The binder covered an exposed strand of its target, a NUDIX domain-containing protein from Paenibacillus paeoniae, along with the hydrophobic side chains around that strand and a more polar strand nearby. All structures were computed, and the effect of each change was inferred from those predictions rather than measured.

Target sequence: MFRRIAIHIFFDRWRIFLNPKIMKVVAYITRTVPGNPESIQLLVNVHTDLPEAGIQVPAGTIEAGETAEVAVIREVYEETGLNEATIIAKITEYDYFYEPRKEIHQRNVFLLSLNEKPKDEWETTEVTPSGHIIKLRHYWIDINSEIELAVGQGDFIHVIESLVNNE

Starting sequence of the 86-residue minibinder: MSKLLEAKDFNVEDLSVRLELYEMELPDGSLADEVDLKIERGGKTLTYVVIVGGDDEPPTFDEVFEKMKELMEEYADFFKERLDEL

In silico complex, binder last:
């Protein structure tokens, strides 16, 4: 459980900071609206018992020895119960400064599709390593909505439409 | 997306140390450089982003590399302890 610690060293004329880099995945799972193929929706979730955590997408830490591609599929299953998601593209990788822990999160952002027709809304539960129960409610939003996602998770939603429309 | 521009390696005791210089695209579409420090032993890896402040002119990648060699030589035991905790 002991985590990596940010390090600040004064060395010669420079101040040097070593911020732990944590490898993360972020999943953009999309569908088209039935009867309106120009309308693209994104799967999001909220913590039903902790609404201040905000609206999020499936995300998590890449584990040791795991590729980002394997990790994103695993996180999607663990959080949503969906086991037939297919990676369409890696959208980008970028760094997000997570201030509460002084960590750099390298987010590997993937576009995924589903091989099955998903429900419009459903709930899952997870148990944290500390034993707390987290309830997640999953639902769809339009990618052009003005809804903001928590912790900058929506920063690359604007790329989705061009990737879907490239023939 | 990130682009690896340059990488340099050295060893300190049984630690394998690598610095990587990346060009990174930020969410606003602008570009920034990032230096990563990777410390590896026995299949376990620590990764840090190296941030340098306190002066008008940022160091070159080669200058960062030489400073990291000095730091790793001085603090090897600290990093070994961090690796053991993984």
């Amino acid at each position: 459980m002991f985590r990596r610690i940010a390090i600040h060293i004064f060395f010669d004329r420079w101040r040097i900071f070593l911020n732990p880099k944590i490898m993360k995945v972020v999943a953009y799972i999309t569908r088209t609206v039935p009867g309106n193929p120009e309308s693209i929706q994104l799967l999001v979730n909220v913590h039903t018992d902790l609404p201040e955590a905000g609206i999020q997408v499936p995300a998590g830490t890449i584990e040791a020895g795991e590729t980002a591609e394997v990790a994103v599929i695993r996180e999607v299953y663990e959080e949503t119960g969906l086991n037939e998601a297919t990676i369409i593209a890696k959208i980008t990788e970028y760094d997000y400064f997570y201030e509460p822990r002084k960590e750099i999160h390298q987010r590997n952002v993937f576009l995924l599709s589903l091989n099955e027709k998903p429900k419009d809304e459903w709930e899952t539960t997870e148990v944290t390593p500390s034993g707390h129960i987290i309830k997640l409610r999953h639902y769809w939003i339009d990618i052009n909505s003005e809804i903001e996602l928590a912790v900058g998770q929506g920063d690359f939603i604007h790329v989705i439409e061009s990737l879907v429309n490239n023939e | 997306m990130s682009k690896l521009l340059e990488a340099k390696d050295f060893n300190v005791e049984d630690l394998s140390v690598r610095l990587e210089l990346y060009e990174m695209e930020l969410p606003d579409g602008s570009l920034a450089d990032e230096v990563d420090l990777k410390i590896e032993r026995g299949g376990k890896t620590l990764t840090y982003v190296v941030i340098v402040g306190g002066d008008d002119e940022p160091p070159t990648f080669d200058e960062v590399f030489e400073k990291m060699k000095e730091l790793m030589e001085e603090y090897a035991d600290f990093f070994k302890e961090r690796l053991d905790e993984l």

The binder's fourth strand and the following loop paired with the target's backbone from R15 to K21. Its helix lay over the target's I7, I9, F11 and W14, while its N-terminus and second strand reached the target's T92 to D95. Each step changed the parent, meaning the best binder up to that point.

The first step, K to I at position 67, was expected to enhance affinity. In the helix, lysine had touched the target's F11 and W14 and formed a salt bridge with its D12. Isoleucine kept only W14, while the binder's V52 gained contact with the target's I16. A nonpolar side chain apparently suited this aromatic patch better than a charge, and I67 was carried forward.

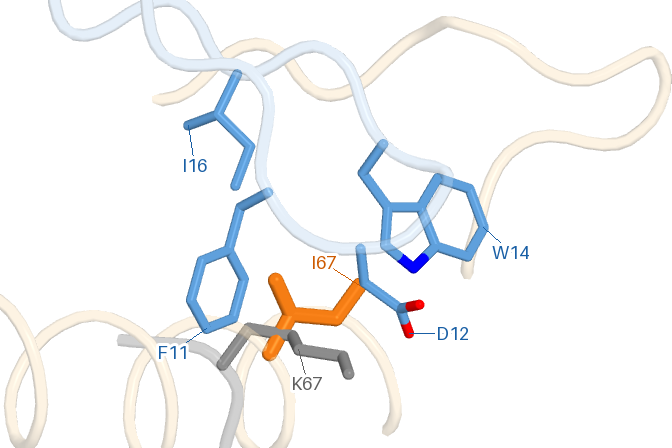
K to I at position 67, with the old side chain gray, the new one orange and the target's F11, D12, W14 and I16 blue. Only one of the repeated predictions is pictured each time, with dashes for its possible hydrogen bonds; the description keeps to bonds found in a majority of the models.

Predicted affinity rose again with M to G at position 1 and I to T at position 51. Both positions kept their backbone hydrogen bonds but gave up packing, against the target's T92 and F17 respectively. The contacts did not readily explain the gain, and neither change could be credited alone. Both were retained.

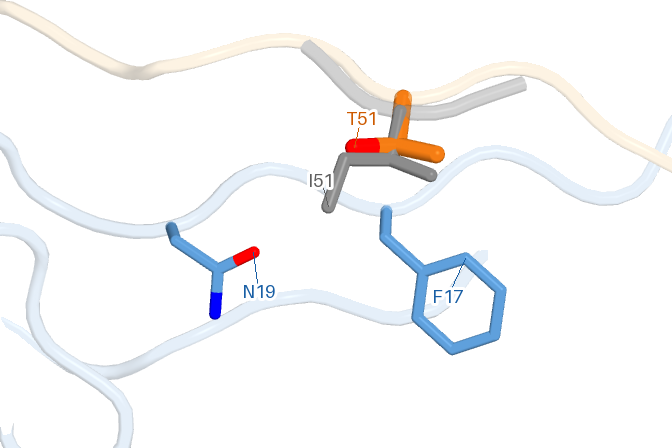
I to T at position 51, beside the target's F17 and N19.

Next, V to F at position 52 and E to P at position 57 were together expected to enhance affinity. Like valine, phenylalanine lay against the target's W14 and I16, perhaps filling the space more fully. The loop proline only grazed W14, where glutamate had made no steady contact. Elsewhere, the binder's E25 gained backbone pairing with the target's D95 and packing against its Y94. This design became the parent.

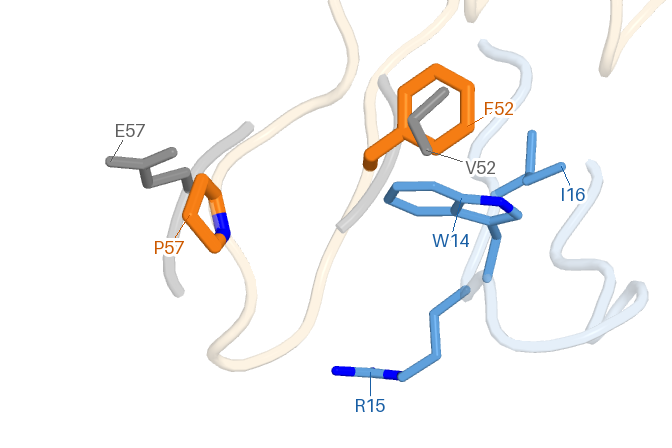
V to F at position 52 and E to P at position 57, near the target's W14, R15 and I16.

On its own, F to H at position 52 reduced predicted affinity. Histidine merely brushed the target's R15, I16 and F17 and no longer rested against W14. Its smaller, more polar ring was probably a poorer match for this hydrophobic site.

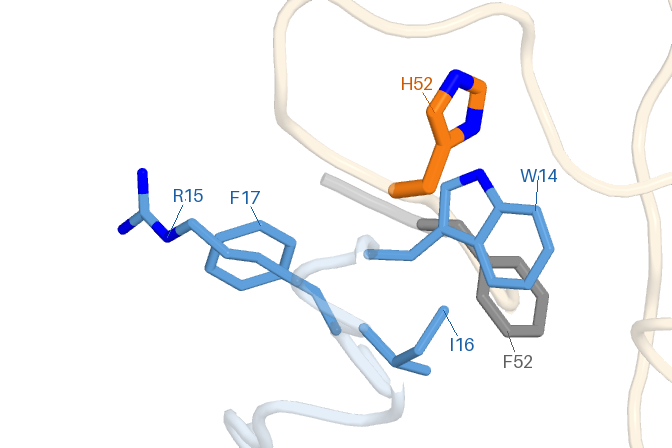
F to H at position 52, with the target's W14 to F17.

Combining E to S at position 34 with F to V at position 52 was also expected to reduce affinity. Serine removed a salt bridge between the binder's third strand and the target's K21, while valine still reached the target's W14 and I16. The missing charge, the smaller hydrophobic group or both could have been responsible.

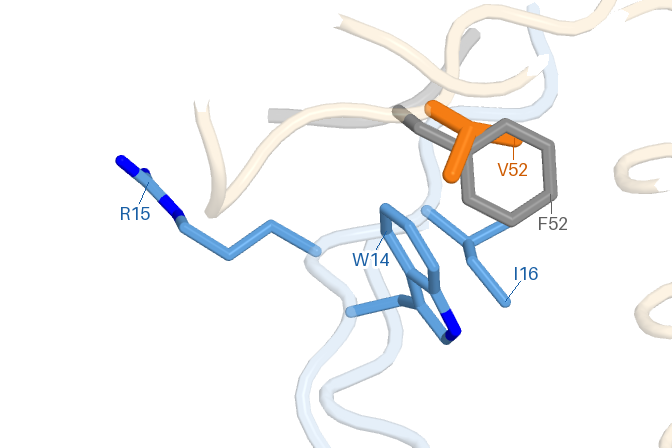
F to V at position 52, beside the target's W14, R15 and I16.

A step with G to S at position 1 and E to Q at position 34 lowered expected affinity. The binder's N-terminus lost its hydrogen bonds to the target's T92 and E93. Glutamine replaced a like-charge approach to the target's D95 with a hydrogen bond, but forfeited the salt bridge to K21.

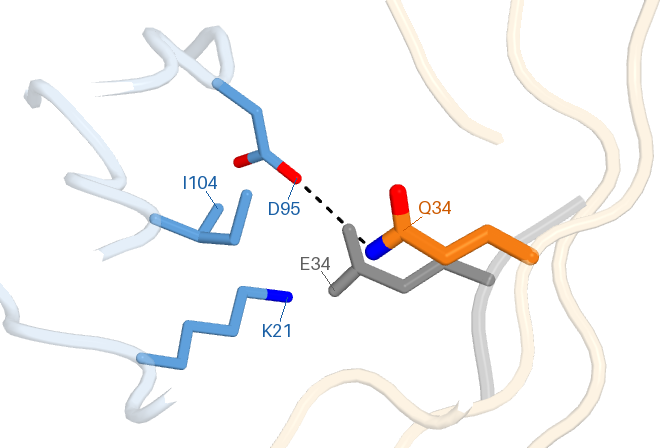
E to Q at position 34, among the target's K21, D95 and I104.

Affinity was predicted to fall with M to E at position 24 and T to S at position 60. Methionine in the second strand had rested against the target's D95, and glutamate put a negative charge beside that carboxylate. Repulsion was the likelier cause, since neither residue at position 60 steadily touched the target.

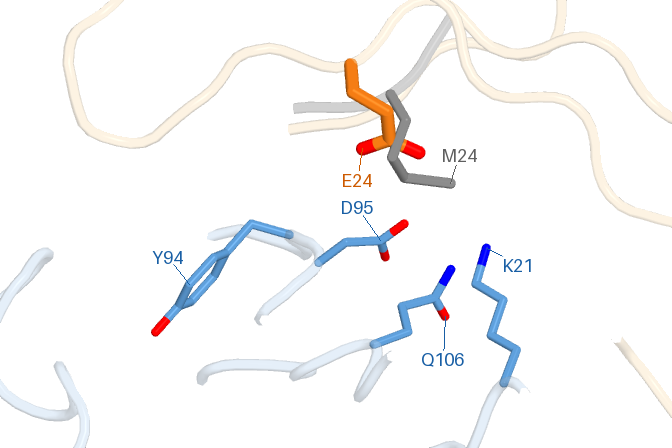
M to E at position 24, near the target's K21, Y94, D95 and Q106.

Changing E to K at position 25 and T to E at position 51 was expected to reduce affinity. The binder's E25 had hydrogen-bonded to the target's T92, paired with its D95 backbone and lain against its Y94 and F156. Lysine kept only a glancing contact with Y94. Position 51 preserved its backbone pairing, so the visible loss centered on position 25.

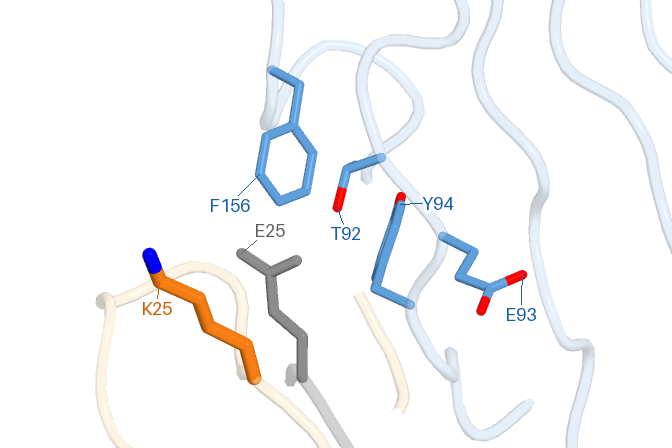
E to K at position 25, with the target's T92, E93, Y94 and F156.

The single change G to K at position 1 weakened predicted affinity. Lysine retained backbone pairing with the target's E93 but lost the bond to T92, and the binder's E25 lost contacts with the target's T92 and Y94. Glycine's small size or flexibility may have helped this end of the interface settle.

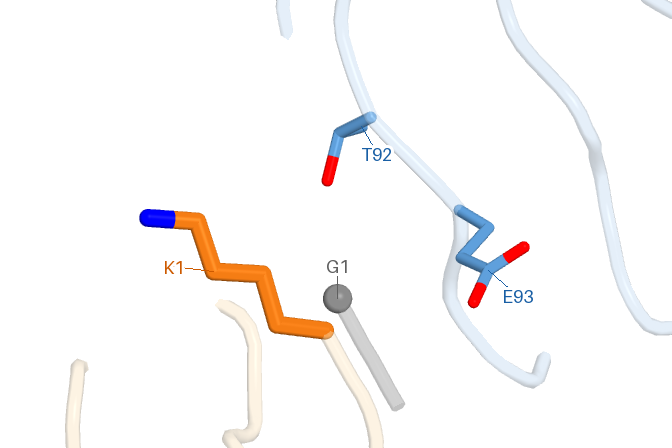
G to K at position 1, beside the target's T92 and E93.

With F to Y at position 52 and E to Q at position 85, affinity was expected to decline. Tyrosine held on to the target's I16 but lost W14, whereas position 85 touched the target's F2 as before. The added hydroxyl may have fitted the hydrophobic site poorly.

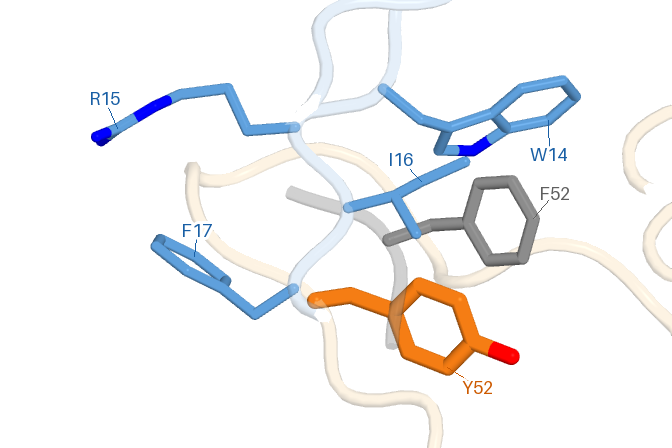
F to Y at position 52, along the target's W14 to F17.

Pairing F to K at position 52 with F to Y at position 78 likewise reduced predicted affinity. Lysine kept contact with the target's W14 but lost I16, and either ring at position 78 met the target's I7. A flexible, charged chain seemed a poor substitute for the phenyl ring at position 52.

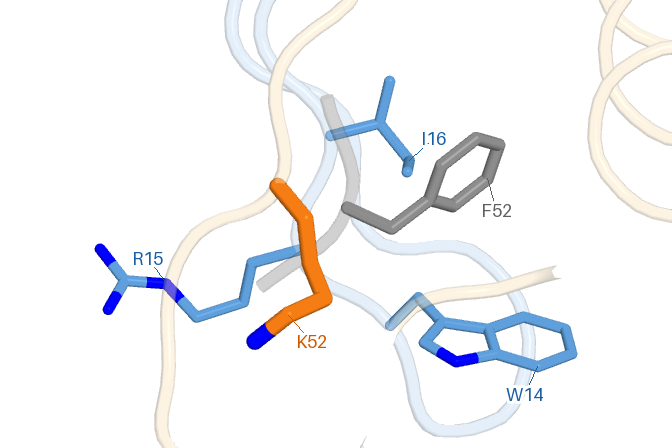
F to K at position 52, near the target's W14, R15 and I16.

Y to T at position 48, made with T to L at position 51, was expected to reduce affinity sharply. The parent's tyrosine had spanned the target's I7, L18, N19 and P20, and the variant could not be placed reliably on the target. Losing that broad contact was a plausible cause, although leucine may have contributed.

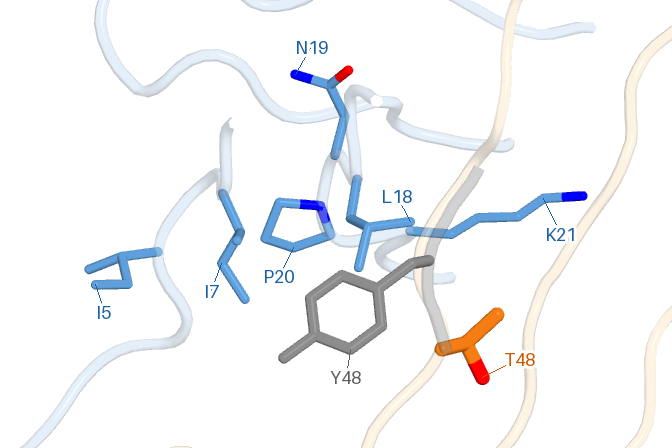
Y to T at position 48, with the variant superimposed on the parent's pose near the target's I7, L18, N19 and P20.

I to V at position 67 left expected affinity essentially unchanged. Valine still met the target's W14, suggesting that either branched hydrophobic residue sufficed. The parent kept I67.

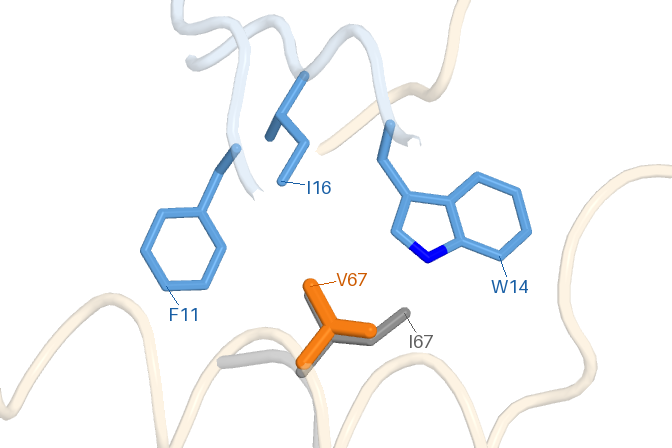
I to V at position 67, beside the target's F11, W14 and I16.

Together, E to Y at position 34 and V to T at position 50 were expected to reduce affinity. Tyrosine hydrogen-bonded to the target's D95 and lay against D95 and I104, while threonine preserved contact with the target's L18. The new contacts apparently did not offset the loss of a salt bridge to the target's K21 and of the binder's N-terminal hydrogen bonds. Threonine's polarity may have added to the cost.

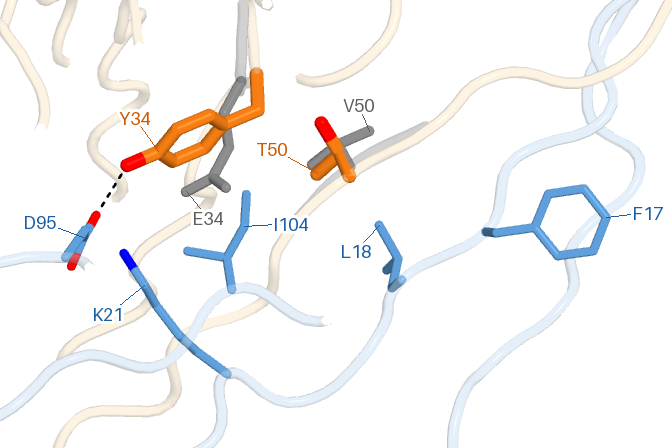
E to Y at position 34 and V to T at position 50, with the parent superimposed on the new pose near the target's L18, K21, D95 and I104.

V to K at position 50 and T to F at position 51 brought a large drop in predicted affinity. No dependable bound arrangement emerged. Valine had sat against the target's L18, so lysine may have forced a charge into a nonpolar contact, though the bulky phenylalanine could also have disturbed the paired strands.

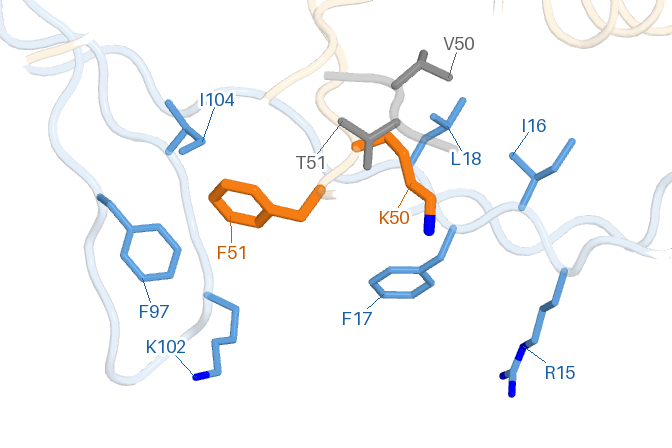
V to K at position 50 and T to F at position 51, with the target's R15 to L18, F97, K102 and I104.

Little difference in affinity was expected from E to M at position 25 with Y to W at position 75. Methionine preserved packing with the target's Y94 and F156 and backbone pairing with its D95, while tryptophan covered the target's I9 and F11 as tyrosine had. The lost hydrogen bond to the target's T92 thus seemed dispensable, unless the two changes offset each other. Neither was kept.

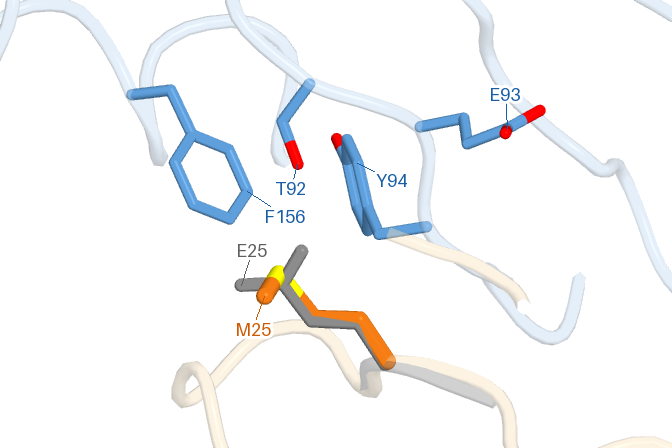
E to M at position 25, among the target's T92, E93, Y94 and F156.

The best design overall came from the third step and carried G1, T51, F52, P57 and I67. Its interface was predicted with confidence, and its expected affinity was far above that of the starting binder.

Final sequence: GSKLLEAKDFNVEDLSVRLELYEMELPDGSLADEVDLKIERGGKTLTYVVTFGGDDPPPTFDEVFEIMKELMEEYADFFKERLDEL

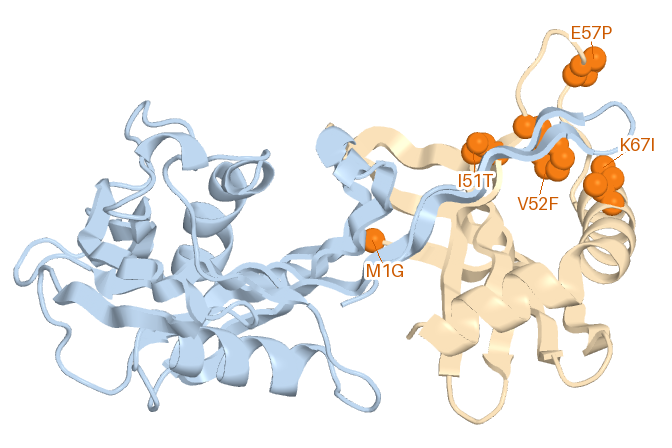
The final complex, with the target pale blue, the binder pale orange and side chains that differ from the start as orange spheres.

The predictions favored a binder strand paired with the target's R15 to K21 and supported by hydrophobic side chains. On the binder, this meant a broad aromatic residue at position 48, a nonpolar one at 50, phenylalanine at 52 against the target's W14 and I16, and isoleucine or valine at 67. On the more polar side, they favored glycine at position 1, glutamate at 34 facing the target's K21, and glutamate or methionine at 25 lying against the target's Y94 and F156.

They disfavored smaller or more polar residues at binder position 52, an acid at 24 beside the target's D95, and lysine at 1 or 25. The largest predicted losses accompanied a small residue at 48 or a charge at 50, each alongside a larger residue at 51. Only positions 1, 52 and 67 were ever changed alone, so the other preferences remained less certain.